Biochemist: Which surface does this minibinder cover on its target, a MarR family transcriptional regulator from Alphaproteobacteria?

The target sequence is: MAPHEGQGLSRFAPYLMNRIAHRYNQNLHASVTGIGLTVPKMRVLAALAAMGELTINDLSVVAISEQSTMSRTLDQMEREGLIERKVSEKDSRVRLVDLTPAGLSAYRTVWPEMSAAEEALFTGLSDTQREDFLDTLSQILLNIRQNEL

The 94-residue starting binder is: MSRRERIRAVREIIRAIEKIIRMVDRGEPKSEIIRELKRLLRLVKRAFKSGEPRFAVFILEMFARSGNRYRLRNALKSFLRILKFILAELEAAL

Computed backbone of the complex, before any changes:
């Protein structure tokens, strides 16, 4: 079977997005292992850096992580001094997560690796193509989200 | 870009974020905040080639459009915190 005979998959947006995301994460993993981080930890760092303090539920959405993986990742990161957890003053059943100064420093070290991995995606594409693609992805996300996250 | 050029660029971005925080605190209209966020994006694109700082601005625009001033302000302060950390590192290396 020639690859072009599977064109249904090659033109199916969810399939393409999954393939791209999977490859990006593999490349990023290879890059950050050398500095002692994992992709789940990097995603937590990036989410908190971008949005500030978040509830654990919101963090799981933004960092694209299942609850079991998130729980394990946060335990590890707290033991490493990268995050802190506290009880919400507004609701004692709600836990909030934010970066420590050490977590901020760790995020800074991962920034170049995340940037390089993204740049590699757009090799051979113009700035206009990149911006149009990002605008389209952003609109698609807005179409399917049930809250502002 | 030289280190001194990057320092100047990061300082300009910091000032832009501080202006937007003041606009949010004053209750300025959504359209004005979004206009300033687009200016911020141009500054970030000039200073950083990668998309991660651009992703931060995308998040800010999202919160501005939704009208969630609490999340917008929180995200602005977090981005400011990161940039001030980067600035201190750049300055210490001079």
């Amino acid at each position: 079977m020639a690859p072009h005979e599977g064109q249904g998959l090659s033109r199916f947006a969810p399939y393409l997005m999954n393939r791209i995301a999977h490859r990006y994460n593999q490349n990023l993993h290879a890059s950050v292992t050398g500095i002692g981080l994992t992709v789940p930890k990097m995603r937590v760092l990036a989410a908190l850096a971008a949005m500030g303090e978040l509830t654990i539920n919101d963090l799981s959405v933004v960092a694209i992580s299942e609850q079991s993986t998130m729980s394990r990742t946060l335990d590890q990161m707290e033991r490493e001094g990268l995050i802190e957890r506290k009880v919400s003053e507004k609701d004692s059943r709600v836990r909030l997560v934010d970066l420590t100064p050490a977590g901020l420093s760790a995020y800074r070290t991962v920034w170049p690796e995340m940037s390089a991995a993204e740049e590699a995606l757009f090799t051979g594409l113009s700035d206009t193509q990149r911006e149009d693609f990002l605008d389209t992805l952003s609109q698609i996300l807005l179409n399917i989200r049930q809250n502002e996250l | 870009m030289s280190r001194r050029e990057r320092i100047r660029a990061v300082r300009e971005i910091i000032r832009a974020i501080e202006k937007i925080i003041r606009m949010v605190d004053r209750g300025e209209p959504k359209s004005e905040i979004i206009r300033e966020l687009k200016r911020l994006l141009r500054l970030v694109k000039r200073a950083f080639k990668s998309g991660e700082p651009r992703f931060a601005v995308f998040i800010l625009e999202m919160f501005a459009r939704s009208g969630n001033r609490y999340r917008l302000r929180n995200a602005l302060k977090s981005f400011l915190r990161i940039l001030k950390f980067i600035l201190a590192e750049l300055e210490a290396a001079l």

Structural biologist: Its third and fourth helices cover a largely hydrophobic patch that includes target Ala49, Met51, Leu104, Tyr107 and Trp111. Charged target residues border it, among them Asp58, Asp98, Arg108 and Glu148. All the structures and binding effects here, however believable, are computed rather than measured. Each round is compared with the reference, the best design so far.

Biochemist: The first edit is Val57Lys, in binder helix 3, where valine has no stable contact with the target. What happens?

Structural biologist: It ranks far worse, and no reliable binding pose emerges. Target contacts don't explain this, though a charge here may disturb the binder's own packing.

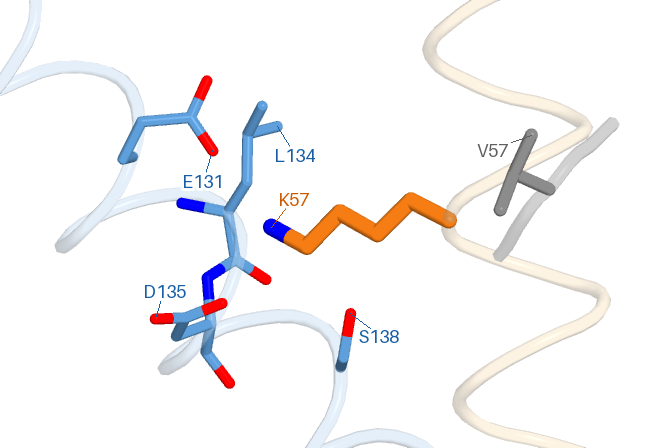
Val57Lys laid onto the reference pose near target Glu131, Leu134, Asp135 and Ser138, with the old side chain gray, the new one orange and target residues blue. Here and below, any dashes link polar atoms that lie close in one sampled model; the text counts only contacts that most of the models share.

Biochemist: Its neighbor Phe58 also lacks a steady partner on the target. How does Phe58Leu fare?

Structural biologist: Predicted affinity is essentially unchanged, so Phe58 stays. Leucine finds no lasting contact either, suggesting that either hydrophobic residue serves in this pose.

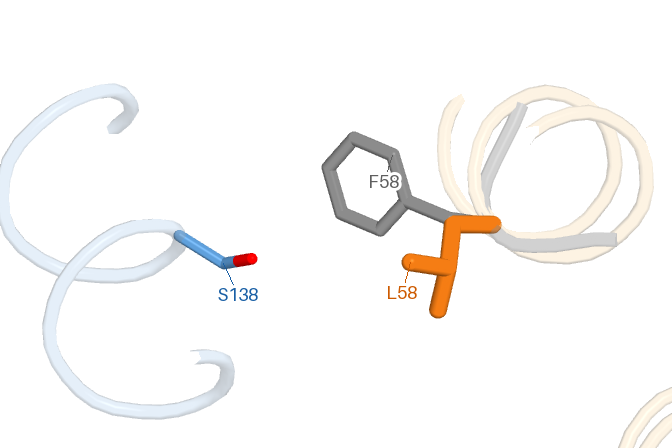
Phe58Leu, shown with target Ser138.

Biochemist: In helix 4, Glu89 forms a salt bridge with target Arg108. What about Glu89Trp?

Structural biologist: That is predicted to be very damaging, and the binder can no longer be placed with confidence. Losing the charge pair while adding a bulky ring is a likely cause.

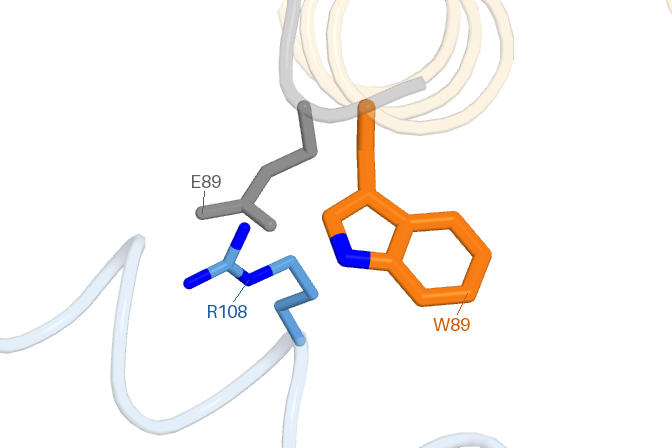
Glu89Trp beside target Arg108.

Biochemist: Binder Arg81 pairs with target Asp98 and rests against Leu104. What does Arg81Tyr do?

Structural biologist: It comes out behind in the prediction, with an uncertain pose. Tyrosine could offer the leucine a nonpolar surface, but presumably cannot replace arginine's attraction to the aspartate.

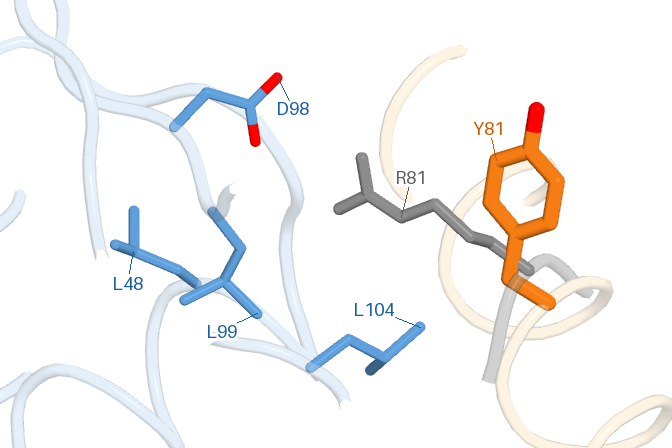
Arg81Tyr among target Leu48, Asp98, Leu99 and Leu104.

Biochemist: Binder Ser78 hydrogen-bonds to the target backbone at Leu48 and Ala49. And Ser78Phe?

Structural biologist: Predicted affinity decreases sharply, and there is no dependable pose. Phenylalanine has no hydroxyl for those bonds, and its ring is probably too large to sit so near the target's main chain.

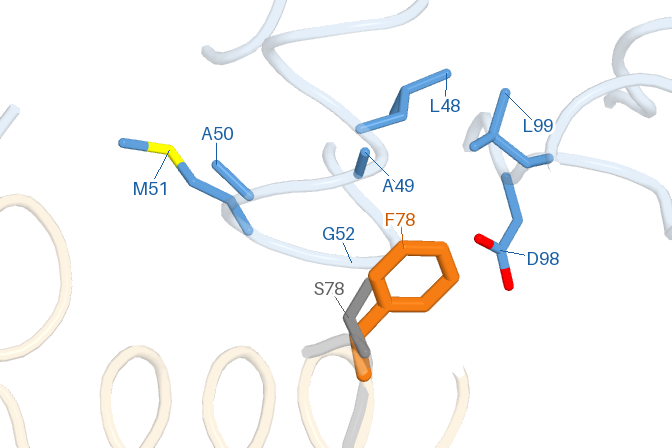
Ser78Phe with target Leu48 through Gly52, Asp98 and Leu99.

Biochemist: Back in helix 3, Phe55 only grazes target Ala50. How does Phe55Gln compare?

Structural biologist: It ranks better and becomes the reference. Glutamine brushes target Glu118, while binder Ser50 gains contact with target Glu119. A polar residue may suit this acidic neighborhood better than an underused hydrophobic ring.

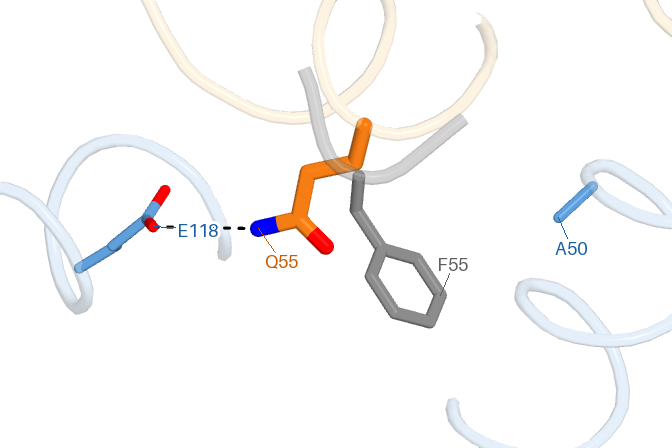
Phe55Gln with target Ala50 and Glu118.

Biochemist: So Ser50, in the loop before helix 3, now lies against target Glu119. What comes of Ser50Gly?

Structural biologist: It is predicted to be tolerated, with no gain, so serine remains. Glycine hardly reaches Glu119, which suggests that this contact contributes little.

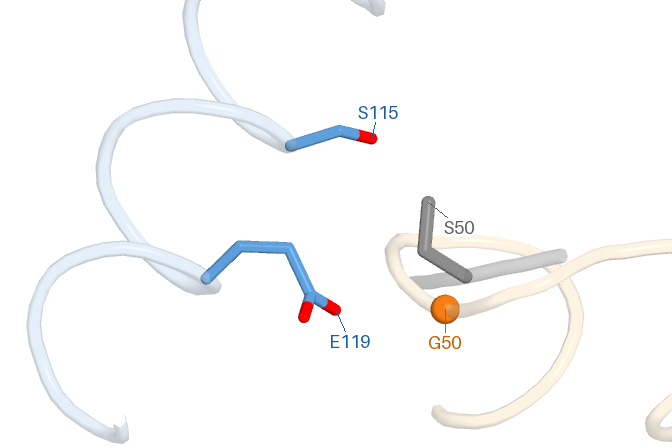
Ser50Gly near target Ser115 and Glu119.

Biochemist: What if Gln55, with its light touch on target Glu118, changes through Gln55Tyr?

Structural biologist: The two rank about level, and glutamine stays. Tyrosine hydrogen-bonds to target Glu118 and Arg130. Elsewhere the binder gains contacts with target Glu148 and Met51 but loses others with Trp111 and Ser105, so the changes may cancel.

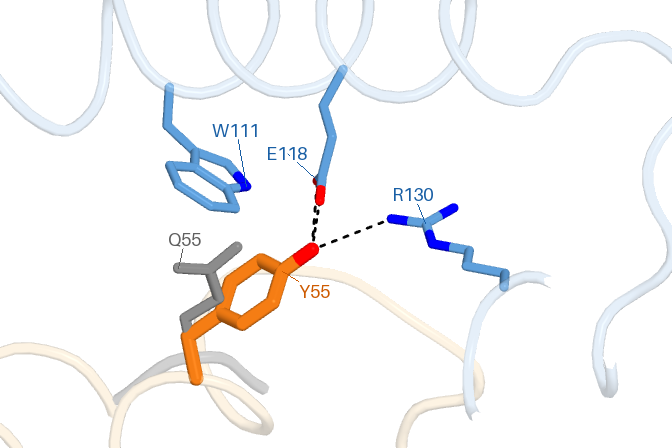
Gln55Tyr with target Trp111, Glu118 and Arg130.

Biochemist: And Gln55Ser, shortening that same glutamine beside target Glu118?

Structural biologist: It is predicted to improve binding, and Ser55 is carried forward. Serine has no persistent target contact, so the contacts offer no explanation. Perhaps the site prefers a polar group, which phenylalanine alone lacks among these variants, and accommodates a small one most easily.

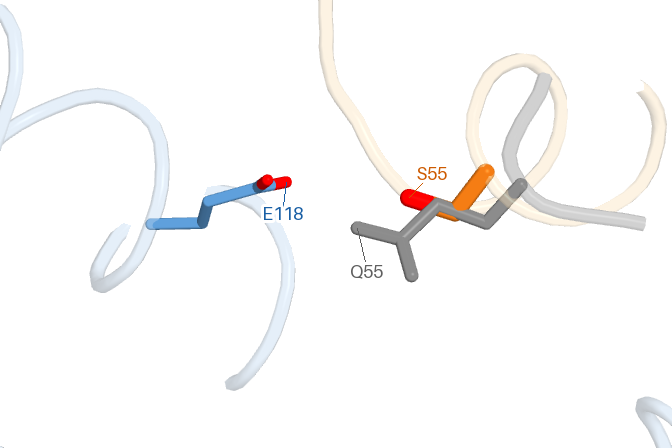
Gln55Ser, shown with target Glu118.

Biochemist: Arg71, in helix 4, makes salt bridges with target Asp58 and Glu148 and leans on Leu149. What does Arg71Lys give?

Structural biologist: Predicted affinity decreases. Lysine keeps both salt bridges but loses Leu149, although binder Glu52 picks up target Met114. Charge alone seems insufficient, and arginine's reach and broad guanidinium group probably matter.

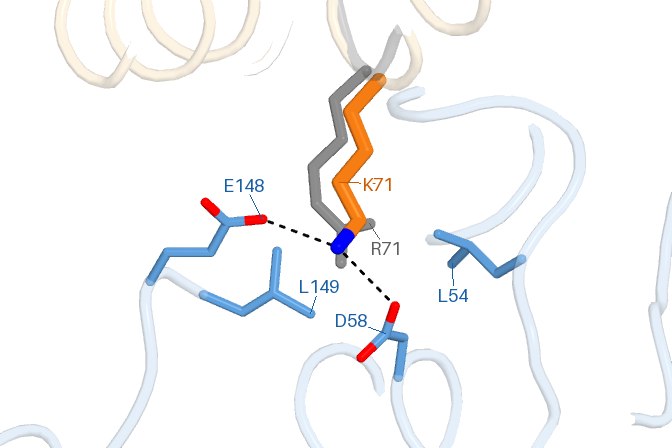
Arg71Lys among target Leu54, Asp58, Glu148 and Leu149.

Biochemist: Starting from the same arginine and its partners, how about Arg71Pro?

Structural biologist: That falls far behind in the prediction. Proline holds none of those contacts, and the pose shifts: binder Glu52 leaves target Tyr107 and Trp111, while binder Arg54, Phe58 and Arg65 meet target Glu118, Met51 and Leu142, respectively. Besides removing the charge, proline may distort the helix.

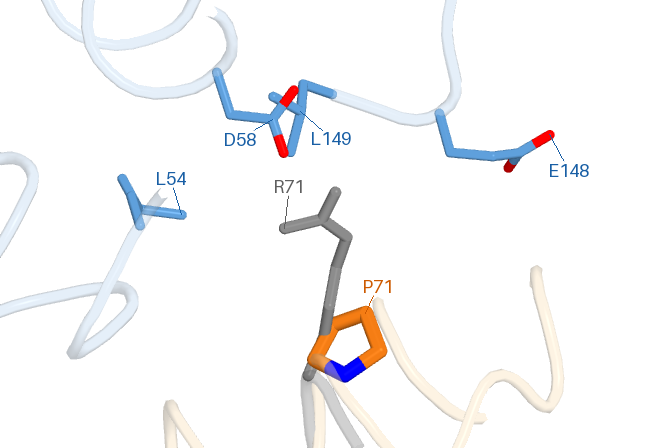
Arg71Pro with target Leu54, Asp58, Glu148 and Leu149.

Biochemist: A turn along the helix, Asn74 skims target Met51, Gly52 and Glu53. Where does Asn74Thr rank?

Structural biologist: About even with the reference, which keeps its asparagine. Threonine sits against target Gly52, apparently trading one modest contact for another.

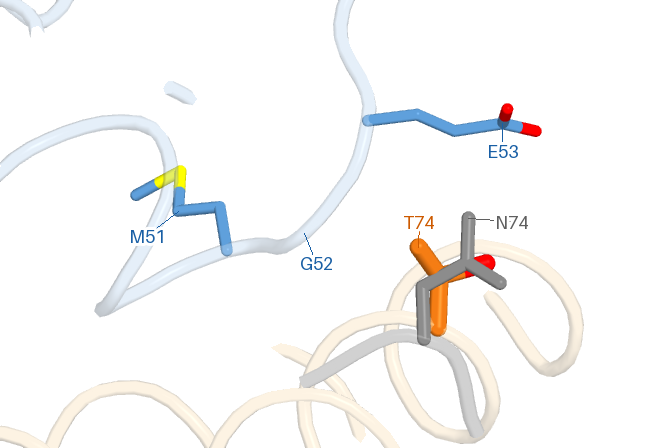
Asn74Thr beside target Met51, Gly52 and Glu53.

Biochemist: Phe63, in helix 3, nestles against target Met51 and Leu149. What is the effect of Phe63Lys?

Structural biologist: It is predicted to impair binding severely. Lysine still reaches Met51 but loses Leu149. A flexible, charged chain is probably a poor substitute for a ring between these hydrophobic residues.

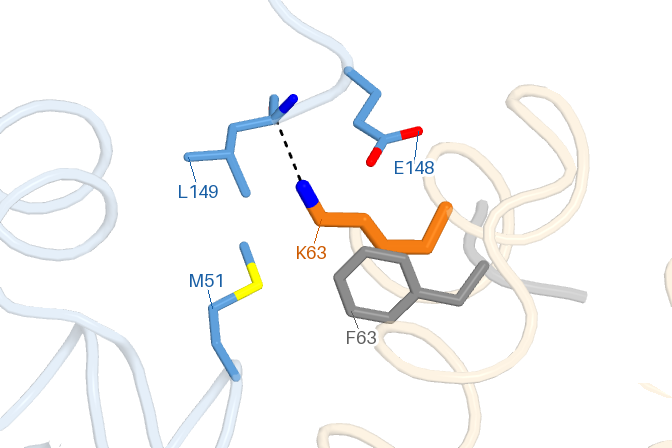
Phe63Lys with target Met51, Glu148 and Leu149.

Biochemist: The binder's loop residue Gly51 makes glancing contact with target Ser115, Glu118 and Arg130. How does Gly51Arg do?

Structural biologist: The prediction hardly moves, and glycine is retained. Arginine forms salt bridges with target Glu119, Asp127 and Glu131, and binder Ile82 gains contact with target Leu104. But the new arginine also lies against the positive target Arg130. That repulsion, along with competition from water, may offset the new pairs.

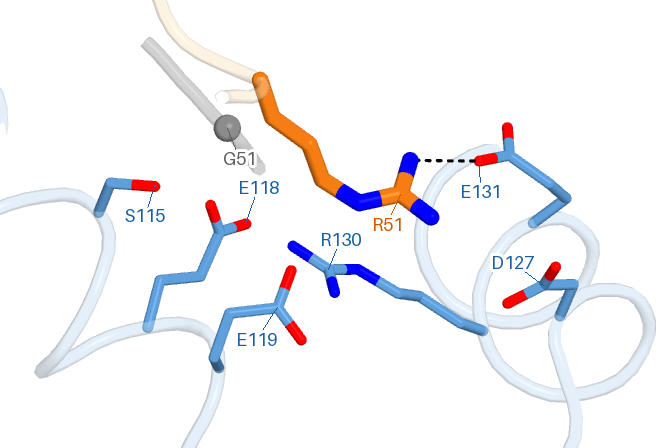
Gly51Arg among target Ser115, Glu118, Glu119, Asp127, Arg130 and Glu131.

Biochemist: In helix 4, Phe85 lies across target Leu104, Ser105 and Arg108. What follows from Phe85Val?

Structural biologist: It is predicted to be tolerated without benefit, so the reference stands. Valine only brushes Leu104 and Arg108, but binder Ile82 now meets Leu104, possibly compensating for the missing ring.

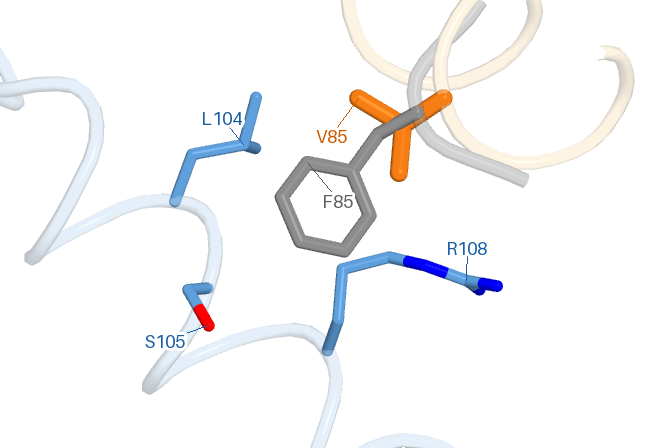
Phe85Val near target Leu104, Ser105 and Arg108.

Biochemist: Ser66, at the end of helix 3, is just within reach of target Glu148. What about Ser66Thr?

Structural biologist: It comes out ahead in the prediction and becomes the reference. Threonine settles against Glu148, and the pose shifts. Binder Arg54 gains a salt bridge with target Glu118, and binder Phe58 meets target Ala50 and Met51, while binder Glu52 leaves target Tyr107 and Trp111. The added methyl group may improve the local fit. Similar contact changes accompany Arg71Pro, so that rearrangement is no guarantee of a gain.

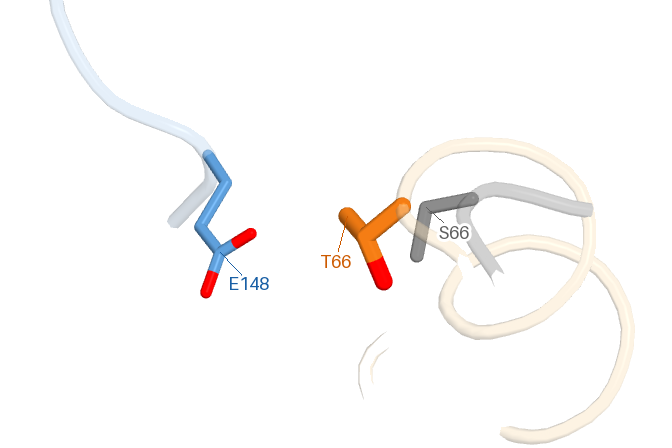
Ser66Thr beside target Glu148.

Biochemist: Ala75, in helix 4, touches target Met51, and their backbones share a hydrogen bond. How does Ala75Ile fare?

Structural biologist: It ranks worse. Isoleucine still contacts Met51, but the backbone bond is gone. Binder Arg71 and Ile82 gain contact with target Met51 and Ala49, while binder Phe58 and Asn68 lose their packing against target Ala50 and Glu148. The larger, branched side chain probably holds the backbones apart.

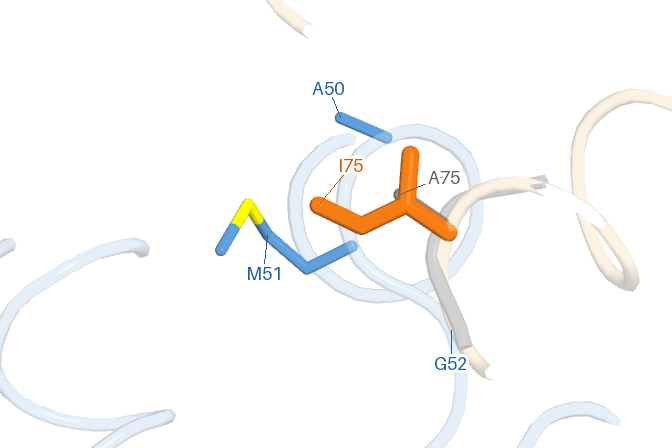
Ala75Ile with target Ala50, Met51 and Gly52.

Biochemist: Which design is best overall?

Structural biologist: The one carrying Phe55Ser/Ser66Thr, with position 55 reached by way of glutamine. It ranks far better than the start, and its predicted interface is confident.

Its sequence is: MSRRERIRAVREIIRAIEKIIRMVDRGEPKSEIIRELKRLLRLVKRAFKSGEPRSAVFILEMFARTGNRYRLRNALKSFLRILKFILAELEAAL

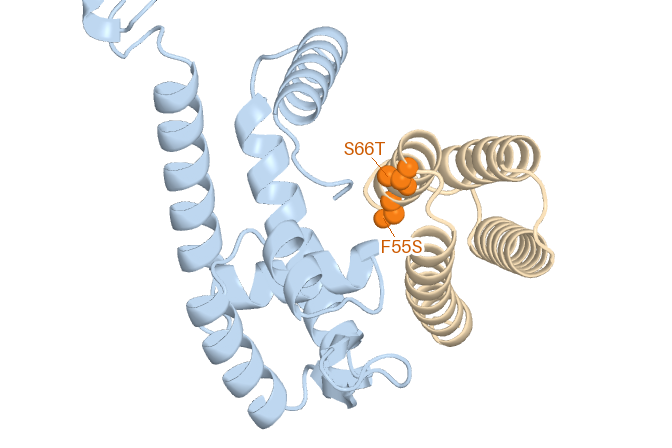
The whole final complex, with the target pale blue, the binder pale orange and side chains that differ from the start as orange spheres.

Biochemist: What does this target want from a binder, then?

Structural biologist: The predictions favor a helix 4 whose charges complement the target's: Arg71 for target Asp58 and Glu148, Arg81 for target Asp98, and Glu89 for target Arg108. Where that helix approaches the target backbone, they favor small residues, with Ala75 against target Met51 and Ser78 bonding to target Leu48 and Ala49.

In helix 3, they favor a small polar residue at 55 and threonine at 66, against target Glu148. In the final pose, binder Arg54 pairs with target Glu118 and binder Phe58 covers target Ala50 and Met51. Binder Val57 and Phe63 are both much preferred to lysine, although neither has a steady target contact in that pose. Binder positions 50, 51, 58, 74 and 85 each tolerate the one substitution tried, but all those comparisons precede the shift in pose.

The changes to avoid, by these predictions, are bulk at 75 or 78, lysine at 57 or 63, aromatic rings in place of the charges at 81 or 89, and proline or even lysine at 71. Extra hydrogen bonds or salt bridges do not by themselves raise predicted affinity.